# Mutating a minibinder against endoribonuclease YbeY

The surface that our binder covered was a patchwork of helices, strands and loops, where hydrophobic side chains lay among acidic residues and histidines. It belonged to endoribonuclease YbeY from an unclassified member of the Planctomycetota.

The target sequence was: MTVGVHWEVDRPAGIDDASIARAATAALAFGGRAGAVVNVVLVDEPTLTRMHVELFDDPAPTDVITVDLGPGASAEEAASDVGPIAVDPFDELFPDDDGPDGELFVSIDRARDVAVERGVSLARETCLYVVHGALHLCGYDDNEPAERARMRAAERDVLRSLGYEDDPLPHDQD

We began with this 77-residue minibinder: MKKFKFKNRHIIFLQIYLELKKNPTEEYLEDLLDENNVEKEDLADFFGYDEEDGIDLKELITLTFEYFEKVIVYHSR

Co-folded model of the target and the binder:
């Protein structure tokens, strides 16, 4: 298992670690980074807003912050001039421990509030934020309208594969 | 059960990097580590550095910049 789930708040009813891990795993596979090592960290809104200020100088609440620790971490470990003993066979028994490829910081408070507002389950909304962050790790972006449309389509496809319904109309699809 | 390598450690190190960019000195790195209740050994361990050889603060600054200048951060959904 390459996805770790970490709670910095009490876990609410209606969502569990397995659902979050499956969502991250599915999004990573969809986006072409199956096997990436990712931590998903559930936080409250004040914590994520503080991070938003510190990282982006933006005091607005945000749903998810994605930190892509990427190939730079692996490249720097490989560039370490430790010498020829870096090919120790014992290292094959302990997979790369240079930290995760990415971390997703997800506001459970935002997920709860939006889930109520849209009439969807907490699990569905939380997994949407997880999928969104994981797709960023796969090179998706949402700065421009075409990129945003691709991201939203990918989110829908991944959520559907997990058994969640589309959200074209917040409460009804006819 | 909580582990020392939880996400908070990684974000603390990123925050230290962002402040260290403003004043990249050994003295300021020591101040930042102390303010965040983090040991230089924790930062060295994050990079996979062999702590038995001793830890050079100049080298930690270099590793911190090399690692975190490549980190990409996204926000919002």
């Amino acid at each position: 298992m390459t996805v770790g789930v970490h709670w910095e708040v009490d876990r609410p009813a209606g969502i569990d670690d397995a659902s979050i891990a499956r969502a991250a795993t599915a999004a990573l596979a969809f986006g072409g980074r199956a096997g990436a090592v990712v931590n998903v960290v559930l936080v409250d809104e004040p914590t994520l807003t503080r991070m938003h200020v510190e990282l982006f100088d933006d005091p607005a609440p945000t749903d998810v912050i994605t930190v892509d620790l990427g190939p730079g971490a692996s490249a720097e470990e490989a560039a370490s001039d430790v010498g020829p003993i870096a090919v120790d066979p014992f290292d094959e028994l302990f997979p790369d421990d240079d930290g995760p490829d990415g971390e997703l910081f997800v506001s459970i408070d935002r997920a709860r509030d939006v889930a109520v507002e849209r009439g969807v389950s907490l699990a569905r909304e939380t997994c949407l934020y997880v999928v969104h962050g994981a797709l960023h790790l796969c090179g998706y972006d949402d700065n421009e309208p075409a990129e945003r449309a691709r991201m939203r389509a990918a989110e829908r496809d991944v959520l559907r594969s997990l058994g969640y319904e589309d959200d074209p109309l917040p409460h009804d699809q006819d | 059960m909580k582990k020392f390598k939880f996400k908070n450690r990684h974000i603390i190190f990123l925050q230290i990097y962002l402040e260290l960019k403003k004043n990249p000195t050994e003295e300021y790195l020591e101040d930042l580590l102390d303010e965040n209740n983090v040991e230089k050994e924790d930062l060295a361990d994050f990079f996979g550095y062999d702590e038995e050889d001793g830890i050079d603060l100049k080298e930690l600054i270099t590793l911190t910049f090399e690692y975190f200048e490549k980190v990409i951060v996204y926000h919002s959904r």

Every structure here was computed, and every verdict on binding came from a prediction about the interface rather than from a measurement. A script chose the mutations, and each new design was compared with the best so far, which I will call the working design. Mutations always refer to the binder. At first the working design was the starting sequence, which could not be placed reliably on the target.

## Design 1: K2R, K7L, E66N and K70E

These four mutations were expected to leave affinity about where it was. Three fell in loops and E66N in helix 4. Together they removed or reversed several charges, yet the binder still had no dependable position, and we kept the starting sequence.

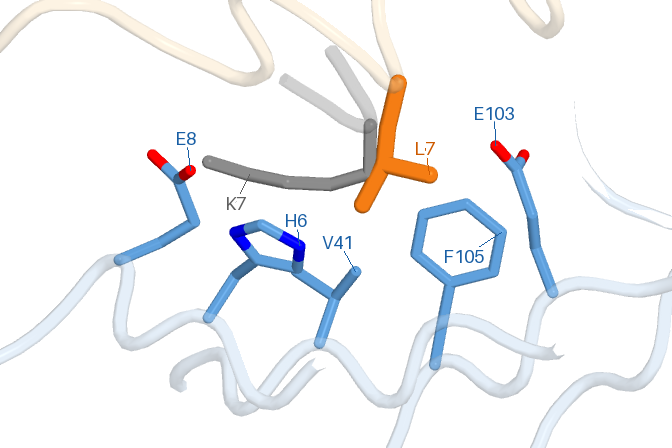
K7L is shown near target E8, V41, E103 and F105, with the old side chain gray, the new one orange and the target's residues blue, as in all the close-ups. The close-ups each come from a single predicted structure, whose polar contacts are dashed; the description keeps to bonds found in a majority of the models.

## Design 2: L18K and E66A

No real change in affinity was predicted for this pair. L18K put a charge in place of a hydrophobic side chain in helix 1, and E66A took one away from helix 4. With the placement uncertain before and after, I had no contacts to compare, and neither was retained.

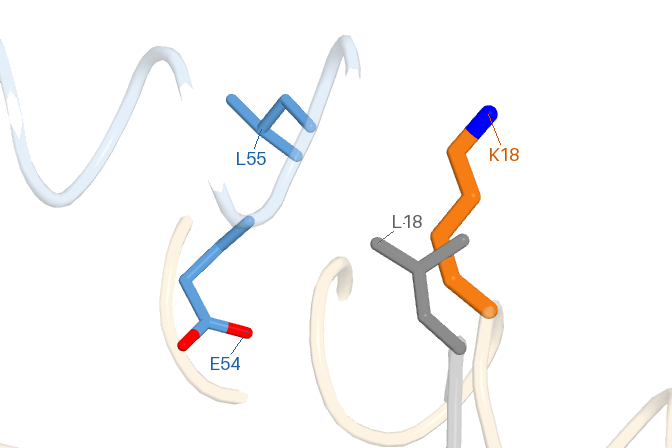
L18K is shown with target E54 and L55.

## Design 3: I16L, E30L, G54E and V73I

Expected affinity stayed roughly level with this set. I16L in helix 1 and V73I in the strand were conservative, whereas E30L removed an acid from helix 2 and G54E added one to a loop. The binder remained unsettled, and the working design stood.

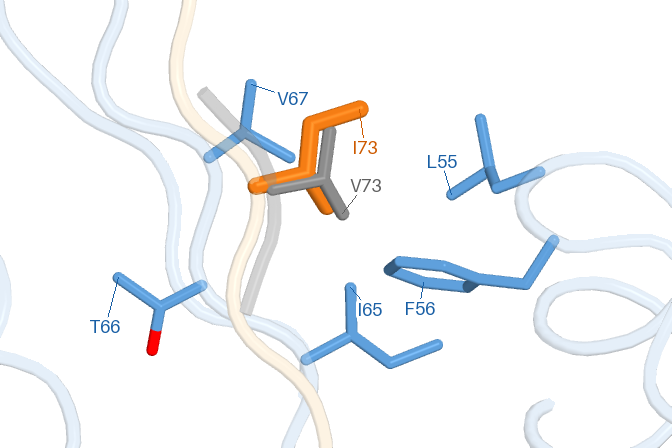
V73I appears with target L55, F56, I65, T66 and V67.

## Design 4: F6L, E66S, S76A and R77D

This combination was expected to reduce affinity. It removed an aromatic ring near the N terminus, an acid from helix 4 and a hydroxyl near the C terminus, and it reversed the charge of the last side chain. Without a trustworthy pose, contacts could not explain the loss. We discarded all four.

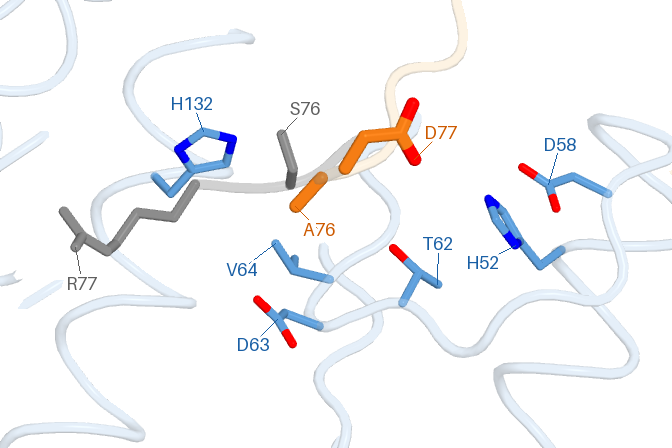
R77D and S76A are drawn with target H52, D58, T62, D63, V64 and H132, the old binder laid onto the new pose.

## Design 5: H75I

H75I alone made little difference to predicted affinity. It exchanged a polar ring in the strand for a branched hydrocarbon, but a binder with no settled position could tell us little about that choice. The histidine stayed.

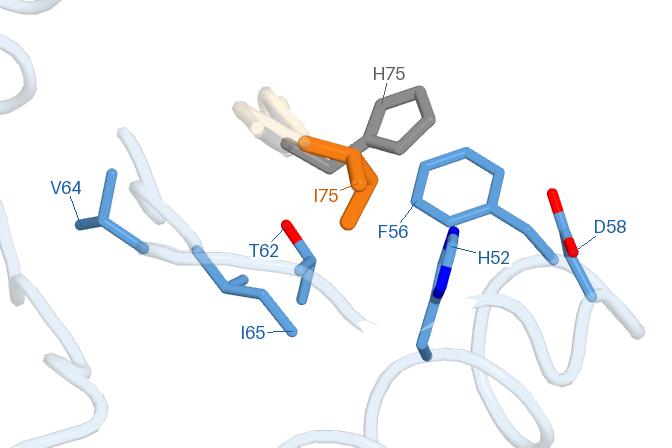
H75I is shown among target H52, F56, D58, T62, V64 and I65.

## Design 6: L14K and L18E

Affinity was expected to fall with these two mutations. Both replaced leucines with charged residues, one turn apart on helix 1. Losing a hydrophobic patch may have been the cost, although no reliable contacts confirmed it, and L18K had been tolerated in design 2. We kept both leucines.

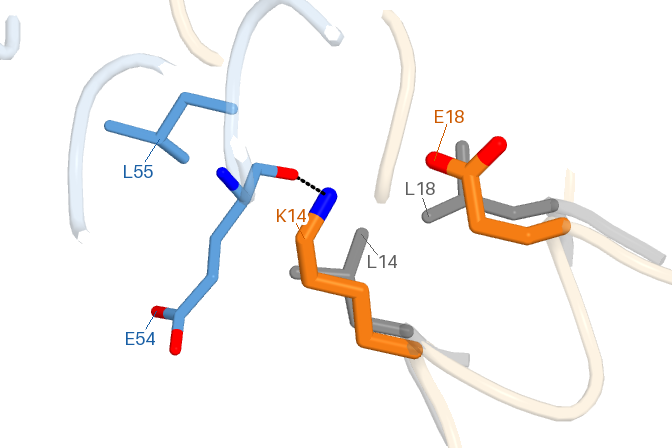
L14K and L18E appear with target E54 and L55, the old binder overlaid on the new pose.

## Design 7: F6N, L14W, K70R and V71K

The prediction for this group was reduced affinity. F6N and V71K made hydrophobic loop positions polar, L14W added bulk to helix 1, and K70R preserved a positive charge. The binder's position was still in doubt, so I could not single out a cause, and the set was dropped.

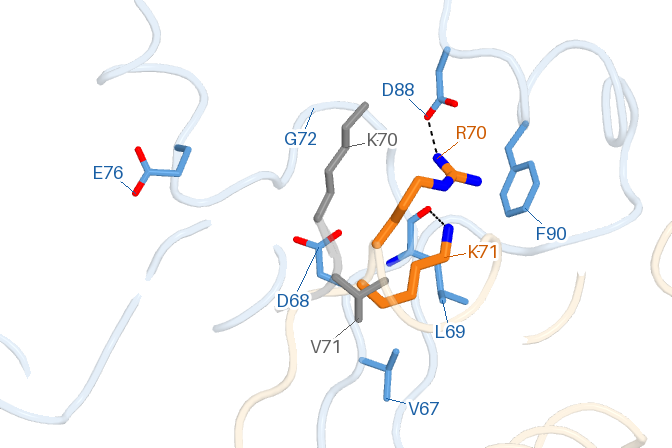
V71K and K70R are shown near target V67, D68, L69, D88 and F90.

## Design 8: R77K

Expected affinity hardly moved with R77K. The last residue remained long and positively charged, and the binder remained without a clear place on the target. We stayed with arginine.

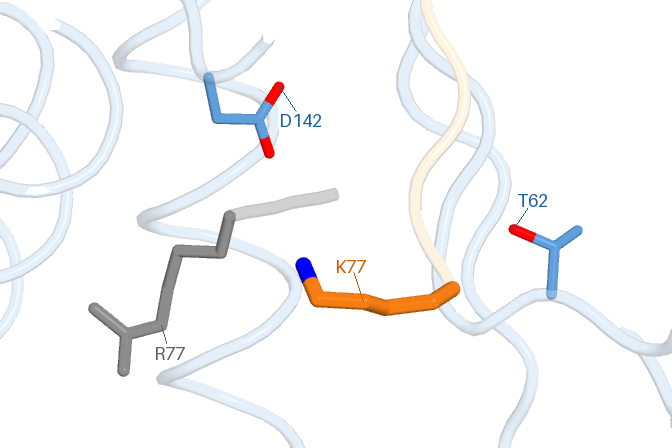
R77K is drawn with target T62 and D142, the old binder superimposed on the new pose.

## Design 9: K7R and Y67Q

Together, these mutations were expected to reduce affinity. K7R kept a loop charge, while Y67Q removed an aromatic ring from helix 4. The second was the larger chemical change, but no dependable contacts tied the result to it. Neither went forward.

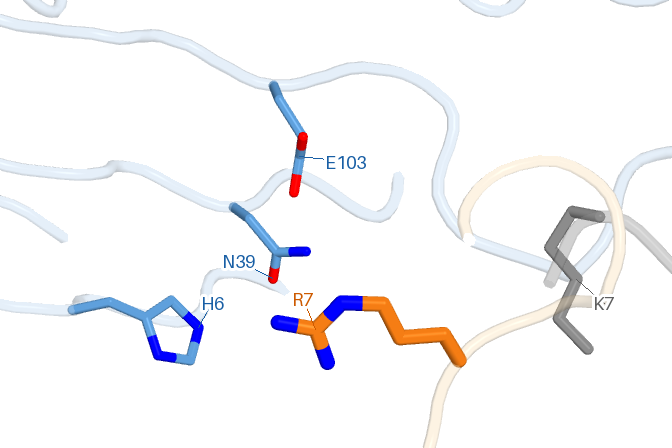
K7R appears with target H6, N39 and E103, the old binder laid onto the new pose.

## Design 10: K7P, H10F, D31E and V73I

This set left predicted affinity essentially unchanged. It put a proline just before helix 1 and a phenylalanine within it, and slightly lengthened side chains in helix 2 and the strand. No convincing pose emerged, so the starting sequence remained the working design.

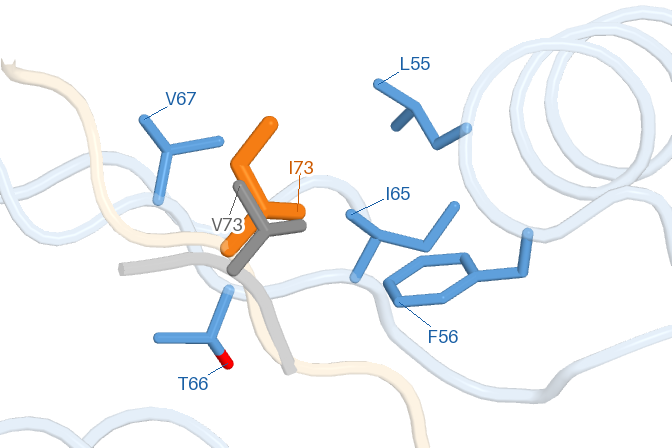
V73I is shown beside target L55, F56, I65, T66 and V67.

## Design 11: K7P, Q15I, Y28N and I72K

These four mutations were expected to enhance affinity, and the binder now took up a defined position. Its P7 rested against target V41, and I15 in helix 1 lay against target E54, presumably along the hydrocarbon part of that side chain. In the strand, K72 made a backbone-to-backbone hydrogen bond with target D68, a bond that does not itself require lysine. N28 in helix 2 had no lasting contact with the target.

A stiffer loop and a more hydrophobic helix face may have helped seat the binder. Still, K7P had brought no gain in different company in design 10, and no single mutation could take the credit. All four entered the working design.

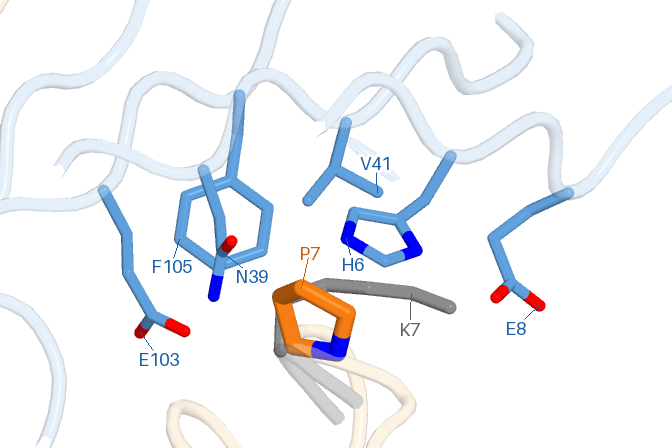
K7P is shown with target E8, N39, V41, E103 and F105.

## Design 12: F47L, E66D, E69R and R77K

Little change in affinity was expected from this group, though the pose shifted. At binder position 47 in helix 3, leucine only grazed target F94, as phenylalanine had. In helix 4, E66 had lain against target F90 and F94, while the shorter aspartate merely brushed F90. Position 69 made no sustained contact with either charge.

At the binder's tail, R77 had skimmed target D58 and T62, and lysine skimmed T62 and D63. I inferred that these were mostly peripheral contacts. We kept design 11.

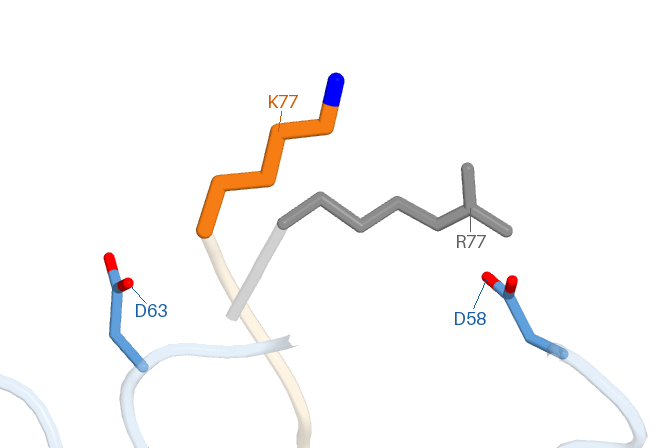
R77K appears with target D58 and D63.

## Design 13: I11V, F47Y, V73Y and H75L

These mutations were expected to reduce affinity, and the defined pose was lost. In the working design, binder I11 had nestled against target M51, L55 and F105, and V73 against target F56 and V67. Binder H75 had touched target H52 and F56 and formed a hydrogen bond to H52, while F47 had only grazed target F94.

Valine at position 11 may have been too short, and tyrosine at 73 too bulky. Leucine at 75 could not supply a side-chain hydrogen bond. Any of these might have unseated the binder, but they arrived together, and all four mutations were rejected.

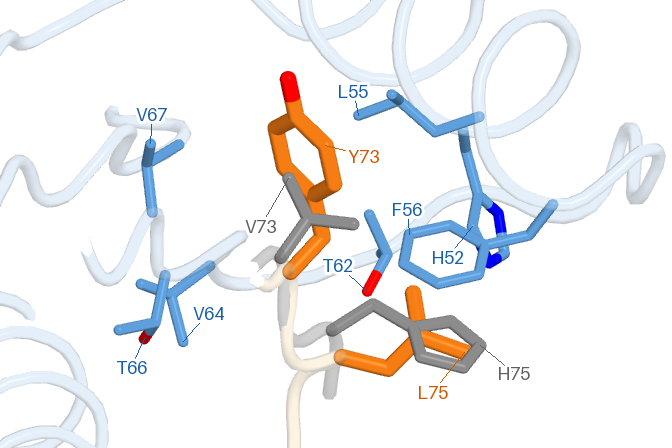
H75L and V73Y are shown among target H52, L55, F56, T66 and V67.

## Design 14: K70R

On its own, K70R was expected to enhance affinity. The lysine, in the loop before the binder's strand, had leaned on target P71. Arginine kept that contact, reached target F90 and formed a salt bridge with target D88. Nearby, binder Y67 gained contacts with target F90 and D97, including a hydrogen bond to D97, while binder L63 lost touch with target L93.

Arginine's broad, flat charged group probably suited a spot where an acid sat near an aromatic ring. The same mutation had been part of the setback in design 7, but alongside three others and in a binder with no settled pose. Here we carried it forward.

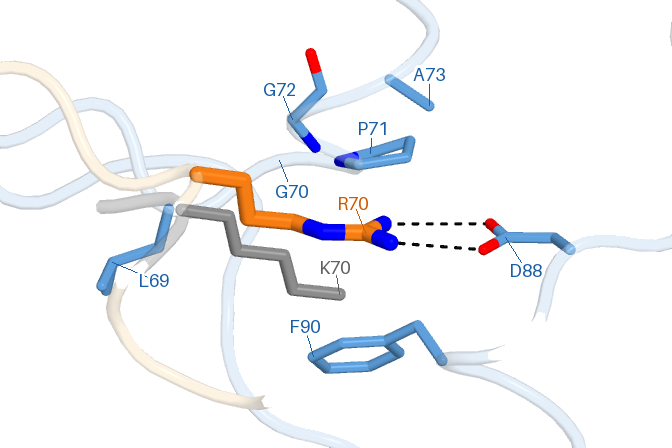
K70R is drawn with target L69, P71, D88 and F90.

## Design 15: F4E and H10R

This pair was expected to enhance affinity greatly. In helix 1, H10 had rested on target L69, and arginine preserved that contact while adding a salt bridge to target E103. Loop position 4 had no persistent target contact as either phenylalanine or glutamate.

The neighboring residues changed partners too. Binder K5 and F6 came against target R50, with a backbone hydrogen bond at K5, and binder P7 left target V41. The new salt bridge offered the most direct explanation, but F4E may have helped rearrange the loop, and the two were never separated. Both were kept.

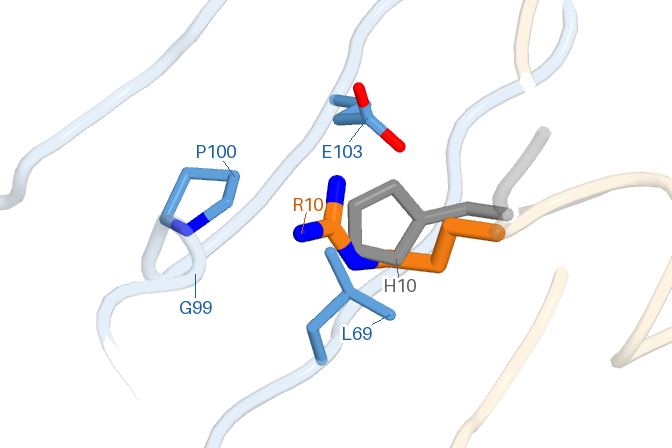
H10R is shown with target L69, G99, P100 and E103.

## The final design

Design 15 was the best overall, with a confidently modelled interface and far higher expected affinity than the start. It carried F4E, K7P, H10R, Q15I, Y28N, K70R and I72K.

Its sequence was: MKKEKFPNRRIIFLIIYLELKKNPTEENLEDLLDENNVEKEDLADFFGYDEEDGIDLKELITLTFEYFERVKVYHSR

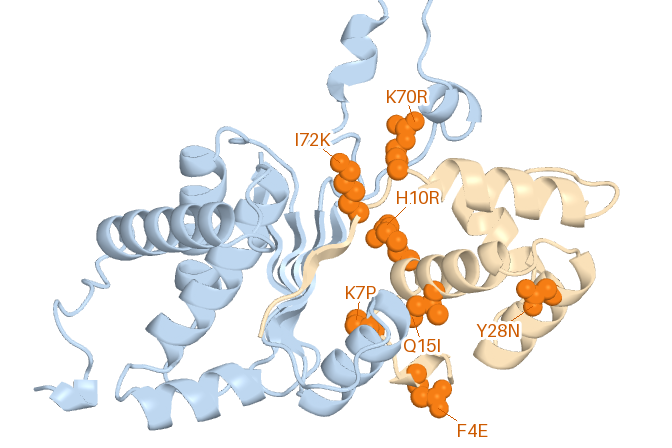
The whole final complex is shown with the target pale blue, the binder pale orange and the side chains that differ from the start as orange spheres.

## What this target wanted

The predictions favored hydrophobic side chains along the binder's first loop and helix. Binder F6, P7 and I11 gathered around target M51, with P7 and I11 also reaching F105. Binder L14 and L18 covered target L55, and I15 met target E54. On another patch, binder F47, L63, E66 and Y67 lay against target F94.

They also favored a binder strand, with K72, Y74 and S76 pairing through the backbone with target D68, T66 and V64. Between those residues, a compact V73 and a hydrogen-bonding H75 fitted against target F56. Arginines at binder positions 10 and 70 answered target E103 and D88 while also touching hydrophobic neighbors, and position 70 had the cleanest evidence. Binder N8 and Y67 added hydrogen bonds to target E103 and D97.

As for what to avoid, the predictions disfavored charging both leucines at binder positions 14 and 18, and disturbing positions 11, 73 and 75 together. Sets that removed the rings of binder F6 or Y67 also fared worse. All of these warnings came from grouped mutations. Finally, binder E19 sat close to the like-charged target E54, an untested but plausible reason to keep acids away from that spot.